Side-chain changes in an antibody Fv modelled against an Anaerotruncus ferredoxin domain

The binder covers a surface made of a loop and helical stretch near the target's N-terminus, together with a neighbouring strand and the cysteine-bearing segment that follows it. The target is a (2Fe-2S) ferredoxin domain-containing protein from Anaerotruncus, possibly a single domain of it. All structures and outcomes here come from computer prediction, and none is an experimental measurement.

Target sequence: MKVLICIGSACHVNGSYRVRERFAELVRQNHLEDRVQLGSSICLGHCDQGVSIQVDGRLITGVTPENAESVFENHILKEAG

Starting Fv: VH: QVQLQQSGPEDVKPGASVKISCKASGYSITSGSYVWNWVKQSPGKGLEWLAHILGTGTTYYNPSLKSRATLTVDKSSSTVYLELRSLTSEDSSVYYCARSDSSTEVGGMDYWGQGTTVTVSS VL: DIVMTQTPSSLPVSLGDQASISCRSSQSVRFDEDNTFLEWYLQKPGQSPKLLIYKASNRLSGVPDRFSGSGSGTDFTLKISRVEAEDLGIYYCFQVLEYPFTFGAGTKLELK

Computed backbone of the complex, before any changes:
């Protein structure tokens, strides 16, 4: 499973670096290092709705540091588990 | 091709405010991936990054501005504004606007305005 | 704030020389294995700054290949293999990892 997090300046102002940090912690806590690969992407034009991520190419918008754990559980942990 | 045209020079007194414009042309500036930066250059000093703004109005300001600055975007005129309040002689500088594009791998300030000179004198 | 320290402050050269400009950050500006948020800008006399290098080592389109950026973490170098007259001016490194974003103080590349 490949999870790409937008790292452009527009996503940075919306907290993308904090989202990535939280996802990295959750991958470790759930022992998913071998199954989930975190990477980076450019902005795809959805930066005005919070942080954009891609889970195996599926776009998820509106991610924030505050909802990162819920997004991880619903879209990453469920499919990896 | 993006072109950034800034408003002309300002000669103002201490305590006044100034509002500098930066008009973008050549591409649609309503893209959610564009970030509009302001950079200050004082005589004999280098560059200082001041702030940036998204088309949505989301901003981050350098604390060195001490809450004396406001960035705004007018999407209808493709113009970004920097307002500086309570000016002192330390604000006498050239002010640049610059665009970053988060939709490319570059991501840096690849287009710059010509600069606006602000002179604060009593 | 991340402090960017450039050396030297002035670098006198003859045309055709190799030039090397150093930039050191007070803390790492690496985001991940593929992304180090360090940029190099050139400001020629009377002009606005221009982006040369992004992500420590990538040349912006149109920048001659005599320019090369290297380094990671906290220590960075910009090299010019053969200085031309159009290369004269002030070079700035710039970090875009952590707010507020910060420039180095600049290195003036000038003729002897």
């Amino acid at each position: 499973m490949k999870v790409l997090i937008c790292i452009g300046s527009a996503c940075h102002v919306n907290g993308s670096y904090r989202v990535r940090e939280r996802f990295a912690e959750l991958v470790r806590q759930n022992h998913l290092e071998d199954r989930v690969q975190l990477g980076s992407s450019i902005c795809l034009g959805h930066c005005d709705q919070g942080v954009s991520i891609q889970v195996d190419g599926r776009l998820i918008t509106g991610v924030t540091p505050e909802n990162a754990e819920s997004v991880f559980e619903n879209h990453i942990l469920k499919e990896a588990g | 091709q993006v072109q950034l045209q800034q408003s002309g020079p300002e000669d103002v007194k201490p305590g006044a405010s100034v509002k500098i414009s930066c008009k973008a042309s050549g591409y649609s500036i309503t893209s959610g991936s564009y970030v509009w930066n302001w950079v200050k250059q004082s005589p004999g000093k280098g560059l200082e990054w001041l702030a940036h703004i998204l088309g949505t109005g989301t901003t981050y300001y350098n604390p060195s501005l001490k809450s004396r600055a406001t960035l705004t975007v007018d999407k209808s005129s493709s113009t970004v504004y920097l307002e500086l309040r309570s000016l002192t002689s330390e604000d006498s500088s050239v002010y640049y606007c610059a665009r970053s594009d988060s939709s490319t791998e570059v991501g840096g300030m690849d287009y710059w305005g010509q600069g606006t000179t602000v002179t604060v004198s009593s | 704030d991340i402090v960017m320290t450039q050396t030297p402050s002035s670098l006198p050269v003859s045309l055709g020389d190799q030039a090397s400009i150093s930039c050191r950050s007070s803390q790492s500006v690496r985001f991940d294995e593929d992304n180090t948020f360090l940029e190099w800008y050139l400001q020629k006399p009377g002009q606005s700054p221009k982006l040369l290098i992004y992500k420590a080592s990538n040349r912006l389109s149109g920048v001659p290949d005599r320019f090369s950026g290297s380094g990671s973490g906290t220590d960075f170098t910009l090299k010019i293999s053969r200085v031309e007259a159009e290369d004269l001016g002030i070079y700035y490194c710039f970090q875009v990892l952590e707010y507020p974003f910060t420039f180095g103080a600049g290195t003036k590349l000038e003729l002897k």

Numbering is sequential along each chain and follows no antibody scheme. Binder residues carry a VH or VL prefix, and all others belong to the target. Each variant is made from, and compared with, the best design so far, called the parent.

In the starting model, VL F31 and VL F37 lie against I7 and Y17, VL D32 hydrogen-bonds to S40, and CDR-L3 meets H12. VH V35, VH L54 and VH T58 cover S9, A10 and V13, while CDR-H3 reaches toward I42 and C43.

VL F101W, in CDR-L3, scores far below the parent. The phenylalanine rests against H12, whereas the tryptophan variant has no reliable placement on the target. The larger indole probably does not fit beside the histidine.

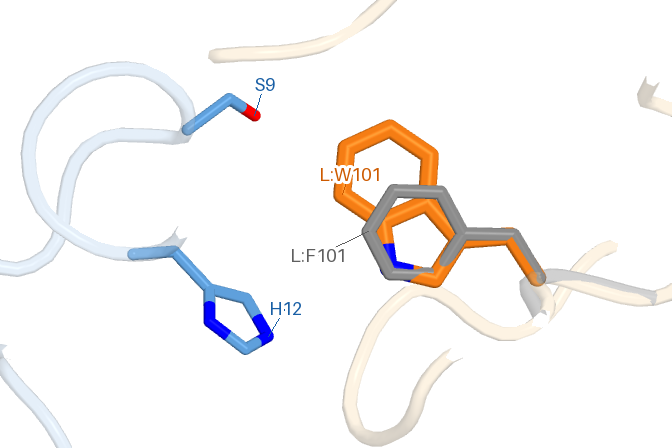
VL F101W laid onto the parent's pose near S9 and H12, with the old side chain gray, the new one orange and target residues blue. Throughout, dashed lines are the polar contacts of just the one model drawn; a bond that most other predictions lack is treated as absent in the text.

VH S100P, in CDR-H3, scores above the parent and is carried forward. The serine has no consistent contact, and the proline only grazes S9. Elsewhere VH V35 gains V13, VL F31 gains S16 and VL D32 gains R20, while VH S102 loses G8 and its hydrogen bonds to the S9 and A10 backbone. Proline restricts backbone rotation, so it may act by shaping the loop.

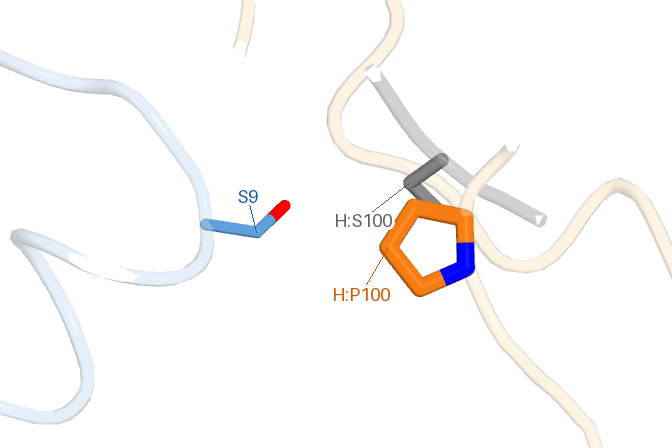
VH S100P beside target S9.

With VL D32P/F37D, in CDR-L1, the design scores far below the parent. VL D32 had lain against R20 and bonded to S40, and VL F37 had covered I7 and H12; the variant yields no dependable complex. Proline cannot supply that side-chain hydrogen bond and aspartate suits a nonpolar contact poorly, so either change could be responsible.

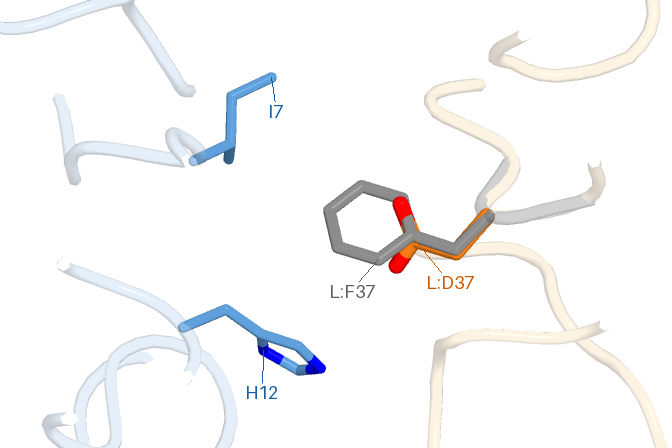
VL F37D laid onto the parent's pose near target I7 and H12.

The pair VH G107L and VL D32H scores far below the parent. The CDR-H3 glycine only brushes S9, and the aspartate again gives up its place at R20 and S40, leaving the binding mode uncertain. Added bulk in one loop and lost negative charge in the other are both plausible causes.

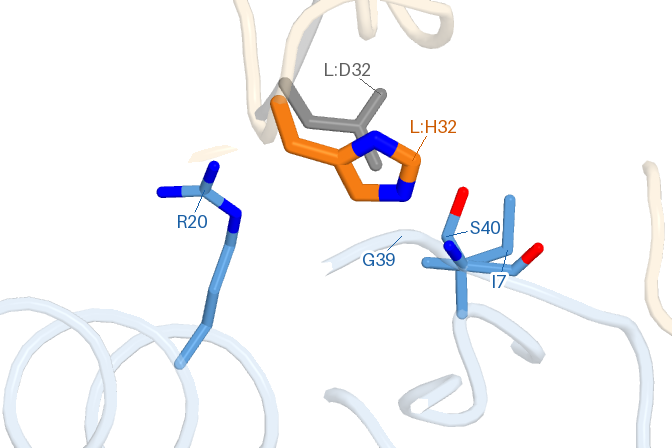
VL D32H laid onto the parent's pose near target I7, R20, G39 and S40.

VL F31K scores far below the parent. The CDR-L1 ring spans I7, S16, Y17 and R20, and no convincing complex is predicted without it. Lysine lacks the flat nonpolar face and would bring positive charge near R20, both likely drawbacks.

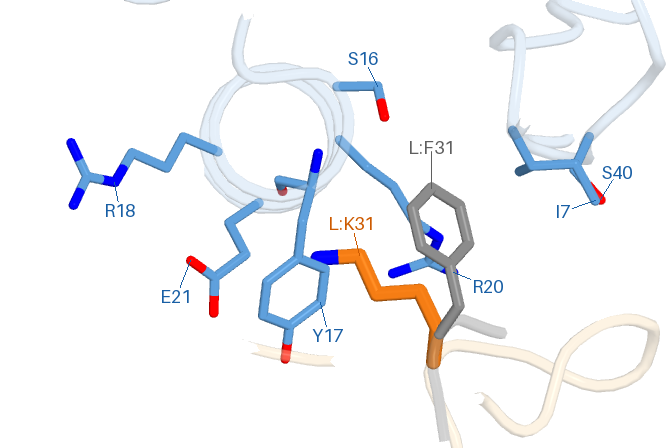
VL F31K laid onto the parent's pose among target I7, S16, Y17, R18, R20, E21 and S40.

VH E105D, in CDR-H3, scores about level with the parent, which is retained. Both acids lie against I42, whose hydrocarbon side chain offers no partner for the charge, and their difference in length seems to matter little.

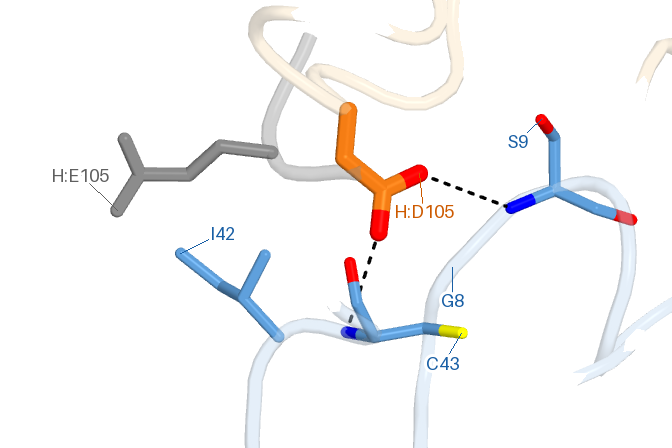
VH E105D near target G8, S9, I42 and C43.

Combining VH S33Y with VL Y99E gives a variant that scores far below the parent. The CDR-H1 serine lightly touches A10, C47 and D48, and the CDR-L3 tyrosine skims H12 and V13. The variant cannot be placed with confidence, and those light contacts do not reveal whether the added ring or the added charge is at fault.

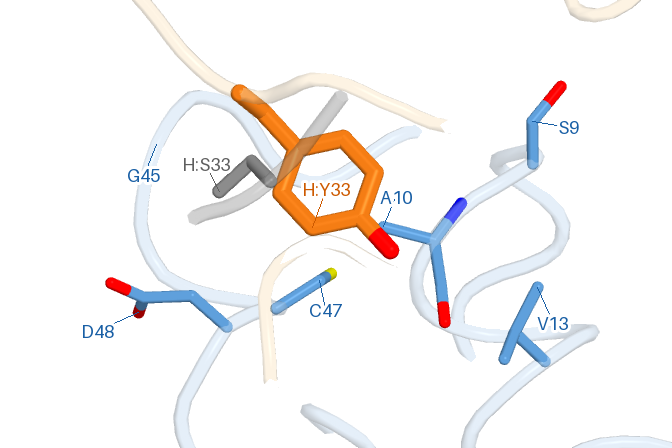
VH S33Y laid onto the parent's pose near target S9, A10, V13, G45, C47 and D48.

VL E98D, in CDR-L3, scores below the parent. The aspartate keeps the contact with Y17 and adds a salt bridge to R18, while VL D32 loses R20. That loss may offset the gain, and a new ion pair evidently does not guarantee a better prediction.

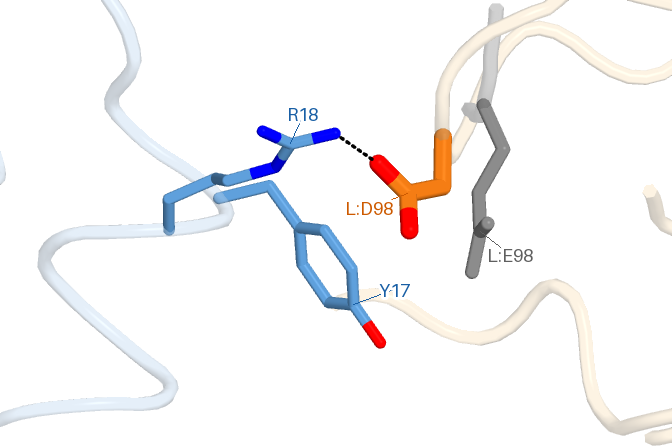
VL E98D beside target Y17 and R18.

For VL R30Y, in CDR-L1, the design scores far below the parent. The arginine has only a glancing contact with Y17, yet the tyrosine variant finds no well-defined position. The contacts do not explain so large an effect.

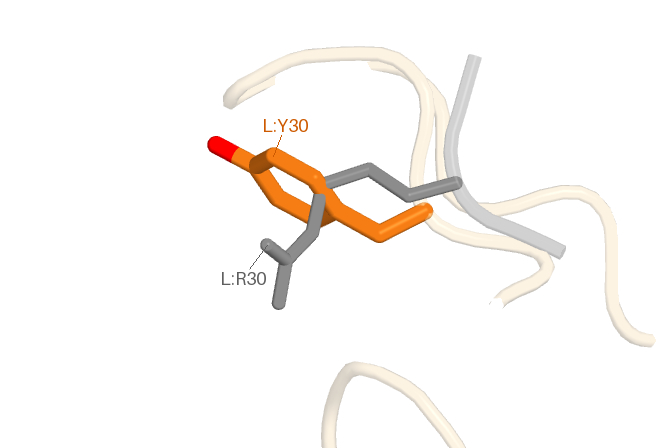
VL R30Y laid onto the parent's pose, with no target residue close enough to draw.

VL D32E scores far below the parent. Aspartate meets R20 and hydrogen-bonds to S40, but glutamate gives no trustworthy complex. Because the charge is unchanged, the position appears to depend on aspartate's short reach or its effect on loop shape.

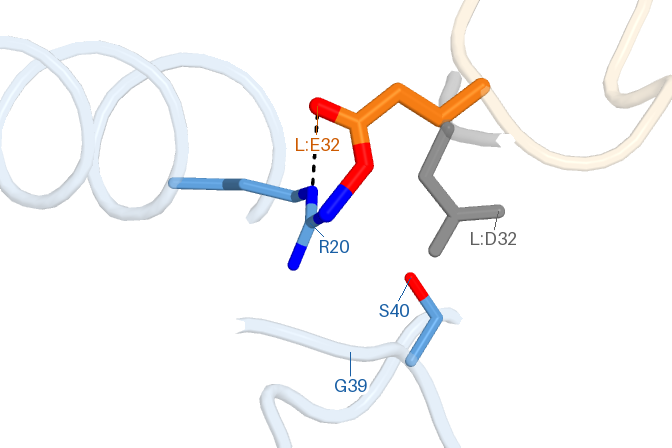
VL D32E near target R20, G39 and S40.

VH E105S scores above the parent and replaces it. The contact with I42 gives way to a main-chain hydrogen bond with S9. VH S103 forms a similar bond with A10, and VH V106 now lies against I7 and I42. A small neutral residue seems to let CDR-H3 settle against the target backbone in a way neither acid does, with valine taking over the nonpolar contact.

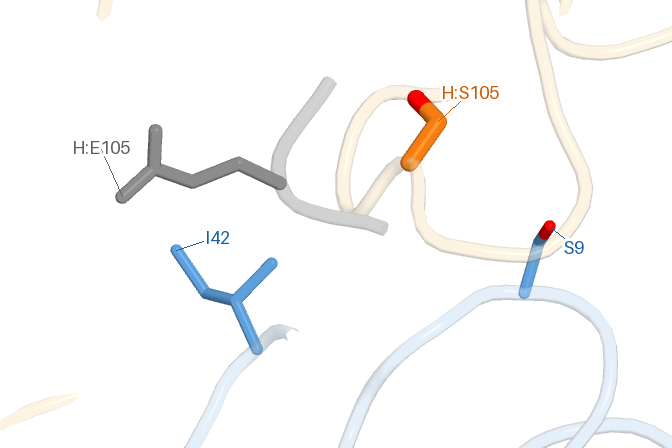
VH E105S near target S9 and I42.

Together, VH S105D and VL Y99D score far below the parent. VH D105 turns to I42 in place of the bond with S9, and VL D99 lacks the tyrosine's light contact with H12 and V13. VH S103 also loses its main-chain bonds to S9 and A10, and VH T58 loses V13. The previous gain appears undone, although the share of each change is unresolved.

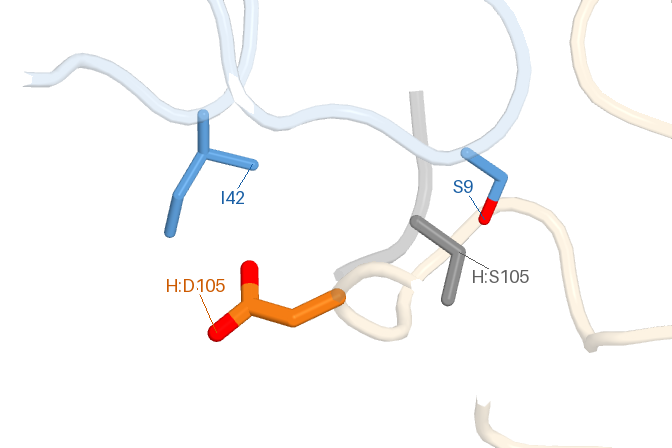
VH S105D near target S9 and I42.

The pair VH Y34L and VL V96L scores above the parent, and both changes are kept. Neither residue at VH 34, in CDR-H1, contacts the target consistently, and VL 96, in CDR-L3, retains its backbone hydrogen bond to H12. VH S103 even loses its bonds to S9 and A10. The contacts leave the gain unexplained, and neither change can be credited alone.

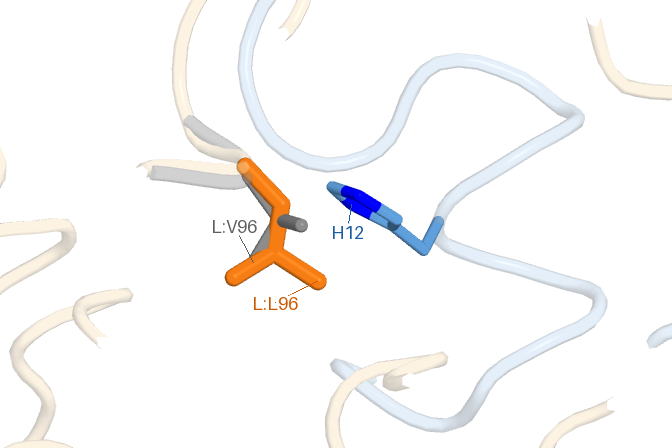
VL V96L beside target H12.

With VH S103R and VL Y99D, the variant scores far below the parent. In this parent the CDR-H3 serine has no lasting contact and the tyrosine just reaches H12 and V13; the variant's placement is unreliable. Every variant with an acid at VL 99 has fared similarly, which casts suspicion on it, but each also carries another change.

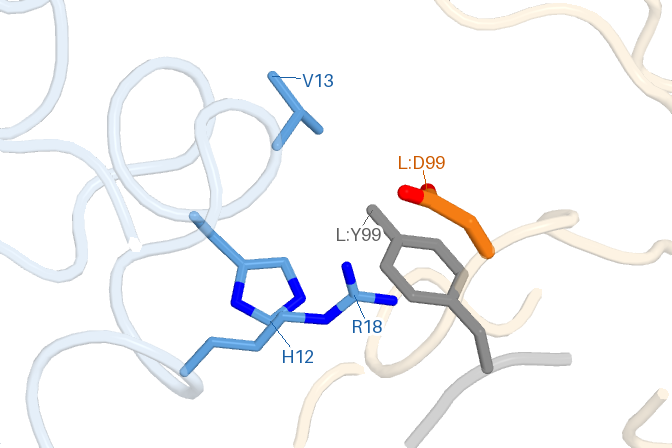
VL Y99D near target H12, V13 and R18.

VH G107T scores about the same as the parent and is not adopted. Threonine, like glycine, only grazes S9. VH S102 and VH S103 gain hydrogen bonds to S9, while VL F101 loses H12 and VL E98 loses the salt bridge to R18 that it makes in this parent. These shifts may roughly cancel.

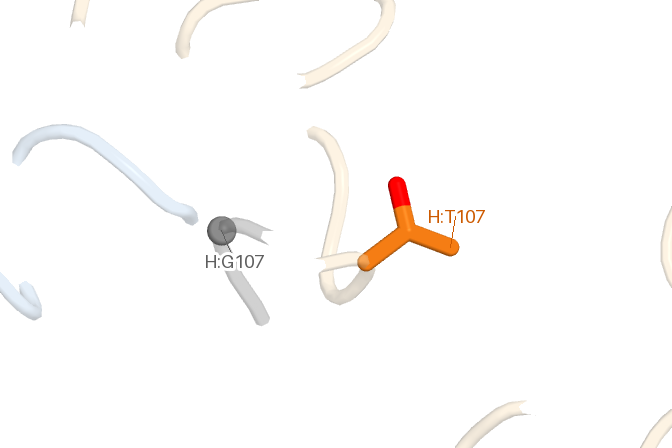
VH G107T with the parent laid onto the new pose and no target residue close enough to draw.

VH L54F, in CDR-H2, scores far below the parent. Leucine fits against A10 and V13, whereas phenylalanine leaves the complex poorly defined. Both are nonpolar, so the size and rigidity of the ring are the likely problem.

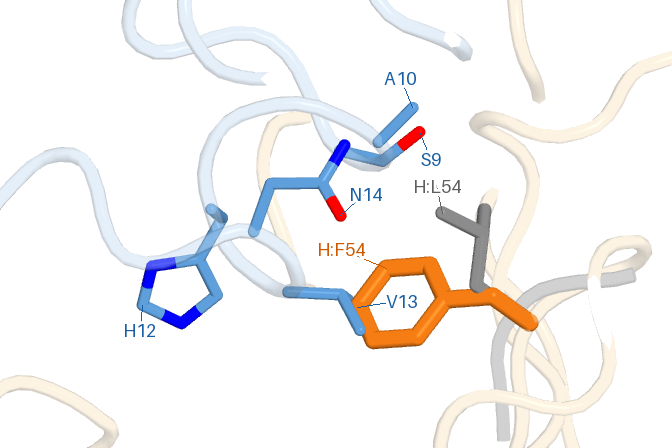
VH L54F laid onto the parent's pose near target S9, A10, H12, V13 and N14.

VH S105D/G107T scores below the parent. The aspartate trades serine's light contact with G8 and S9 for I42, and the threonine now presses against G8 and S9. Since VH G107T alone is neutral, the acid is the likelier cause, either by itself or in combination.

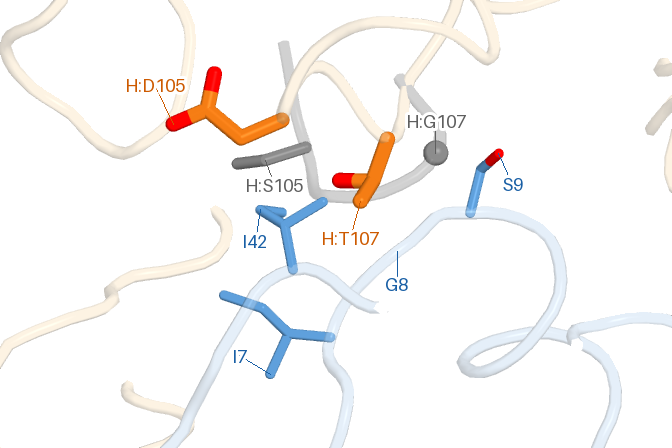
VH S105D/G107T near target I7, G8, S9 and I42.

VH H52W, in CDR-H2, scores below the parent. Both rings contact V13, but VH L54 loses A10, VH T58 loses V13 and VL F31 loses its backbone hydrogen bond to R20. New contacts from VH S102 to S9 and from VH T104 to C43 do not compensate. The larger ring probably displaces its neighbours.

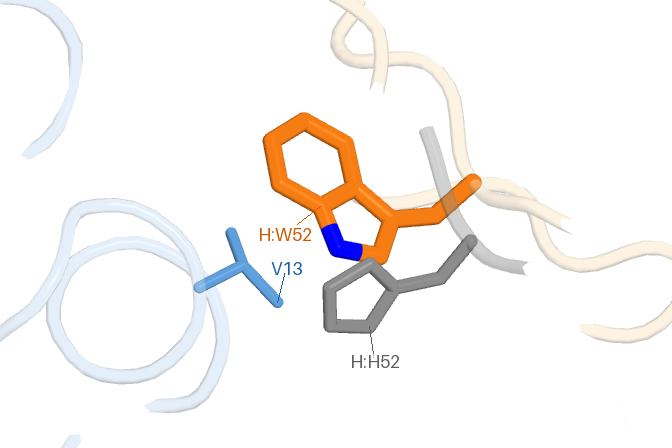
VH H52W beside target V13.

The best design carries VH Y34L/S100P/E105S and VL V96L. It scores far above the starting design, although confidence in its predicted interface is only moderate.

Final Fv: VH: QVQLQQSGPEDVKPGASVKISCKASGYSITSGSLVWNWVKQSPGKGLEWLAHILGTGTTYYNPSLKSRATLTVDKSSSTVYLELRSLTSEDSSVYYCARPDSSTSVGGMDYWGQGTTVTVSS VL: DIVMTQTPSSLPVSLGDQASISCRSSQSVRFDEDNTFLEWYLQKPGQSPKLLIYKASNRLSGVPDRFSGSGSGTDFTLKISRVEAEDLGIYYCFQLLEYPFTFGAGTKLELK

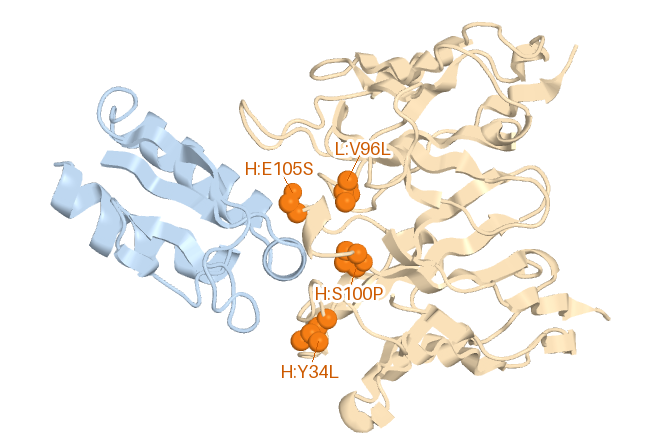
The final complex, with the target pale blue, the binder pale orange and side chains that differ from the start as orange spheres.

On the light chain, the predictions favor an aromatic ring at VL 31 across I7, S16, Y17 and R20, and aspartate at VL 32 beside R20 and S40, with VL N35 also bonding to S40. H12 is held by VL F37, VL F101 and the backbone of VL L96, and phenylalanine is preferred to tryptophan at VL 101. VL L97 and VL E98 cover Y17, with glutamate preferred to aspartate at VL 98, where it pairs with R18 despite lying near E21.

On the heavy chain, the predictions favor moderately sized side chains around A10 and V13, as in VH V35, VH H52, VH L54 and VH T58. CDR-H3 does best with proline at VH 100 near S9 and a small neutral residue at VH 105, alongside VH V106 against I7. The changes to avoid are larger rings at VH 52, VH 54 or VL 101, lysine at VL 31, a longer acid at VL 32, tyrosine at VL 30, and an acid at VH 105 or, less certainly, VL 99.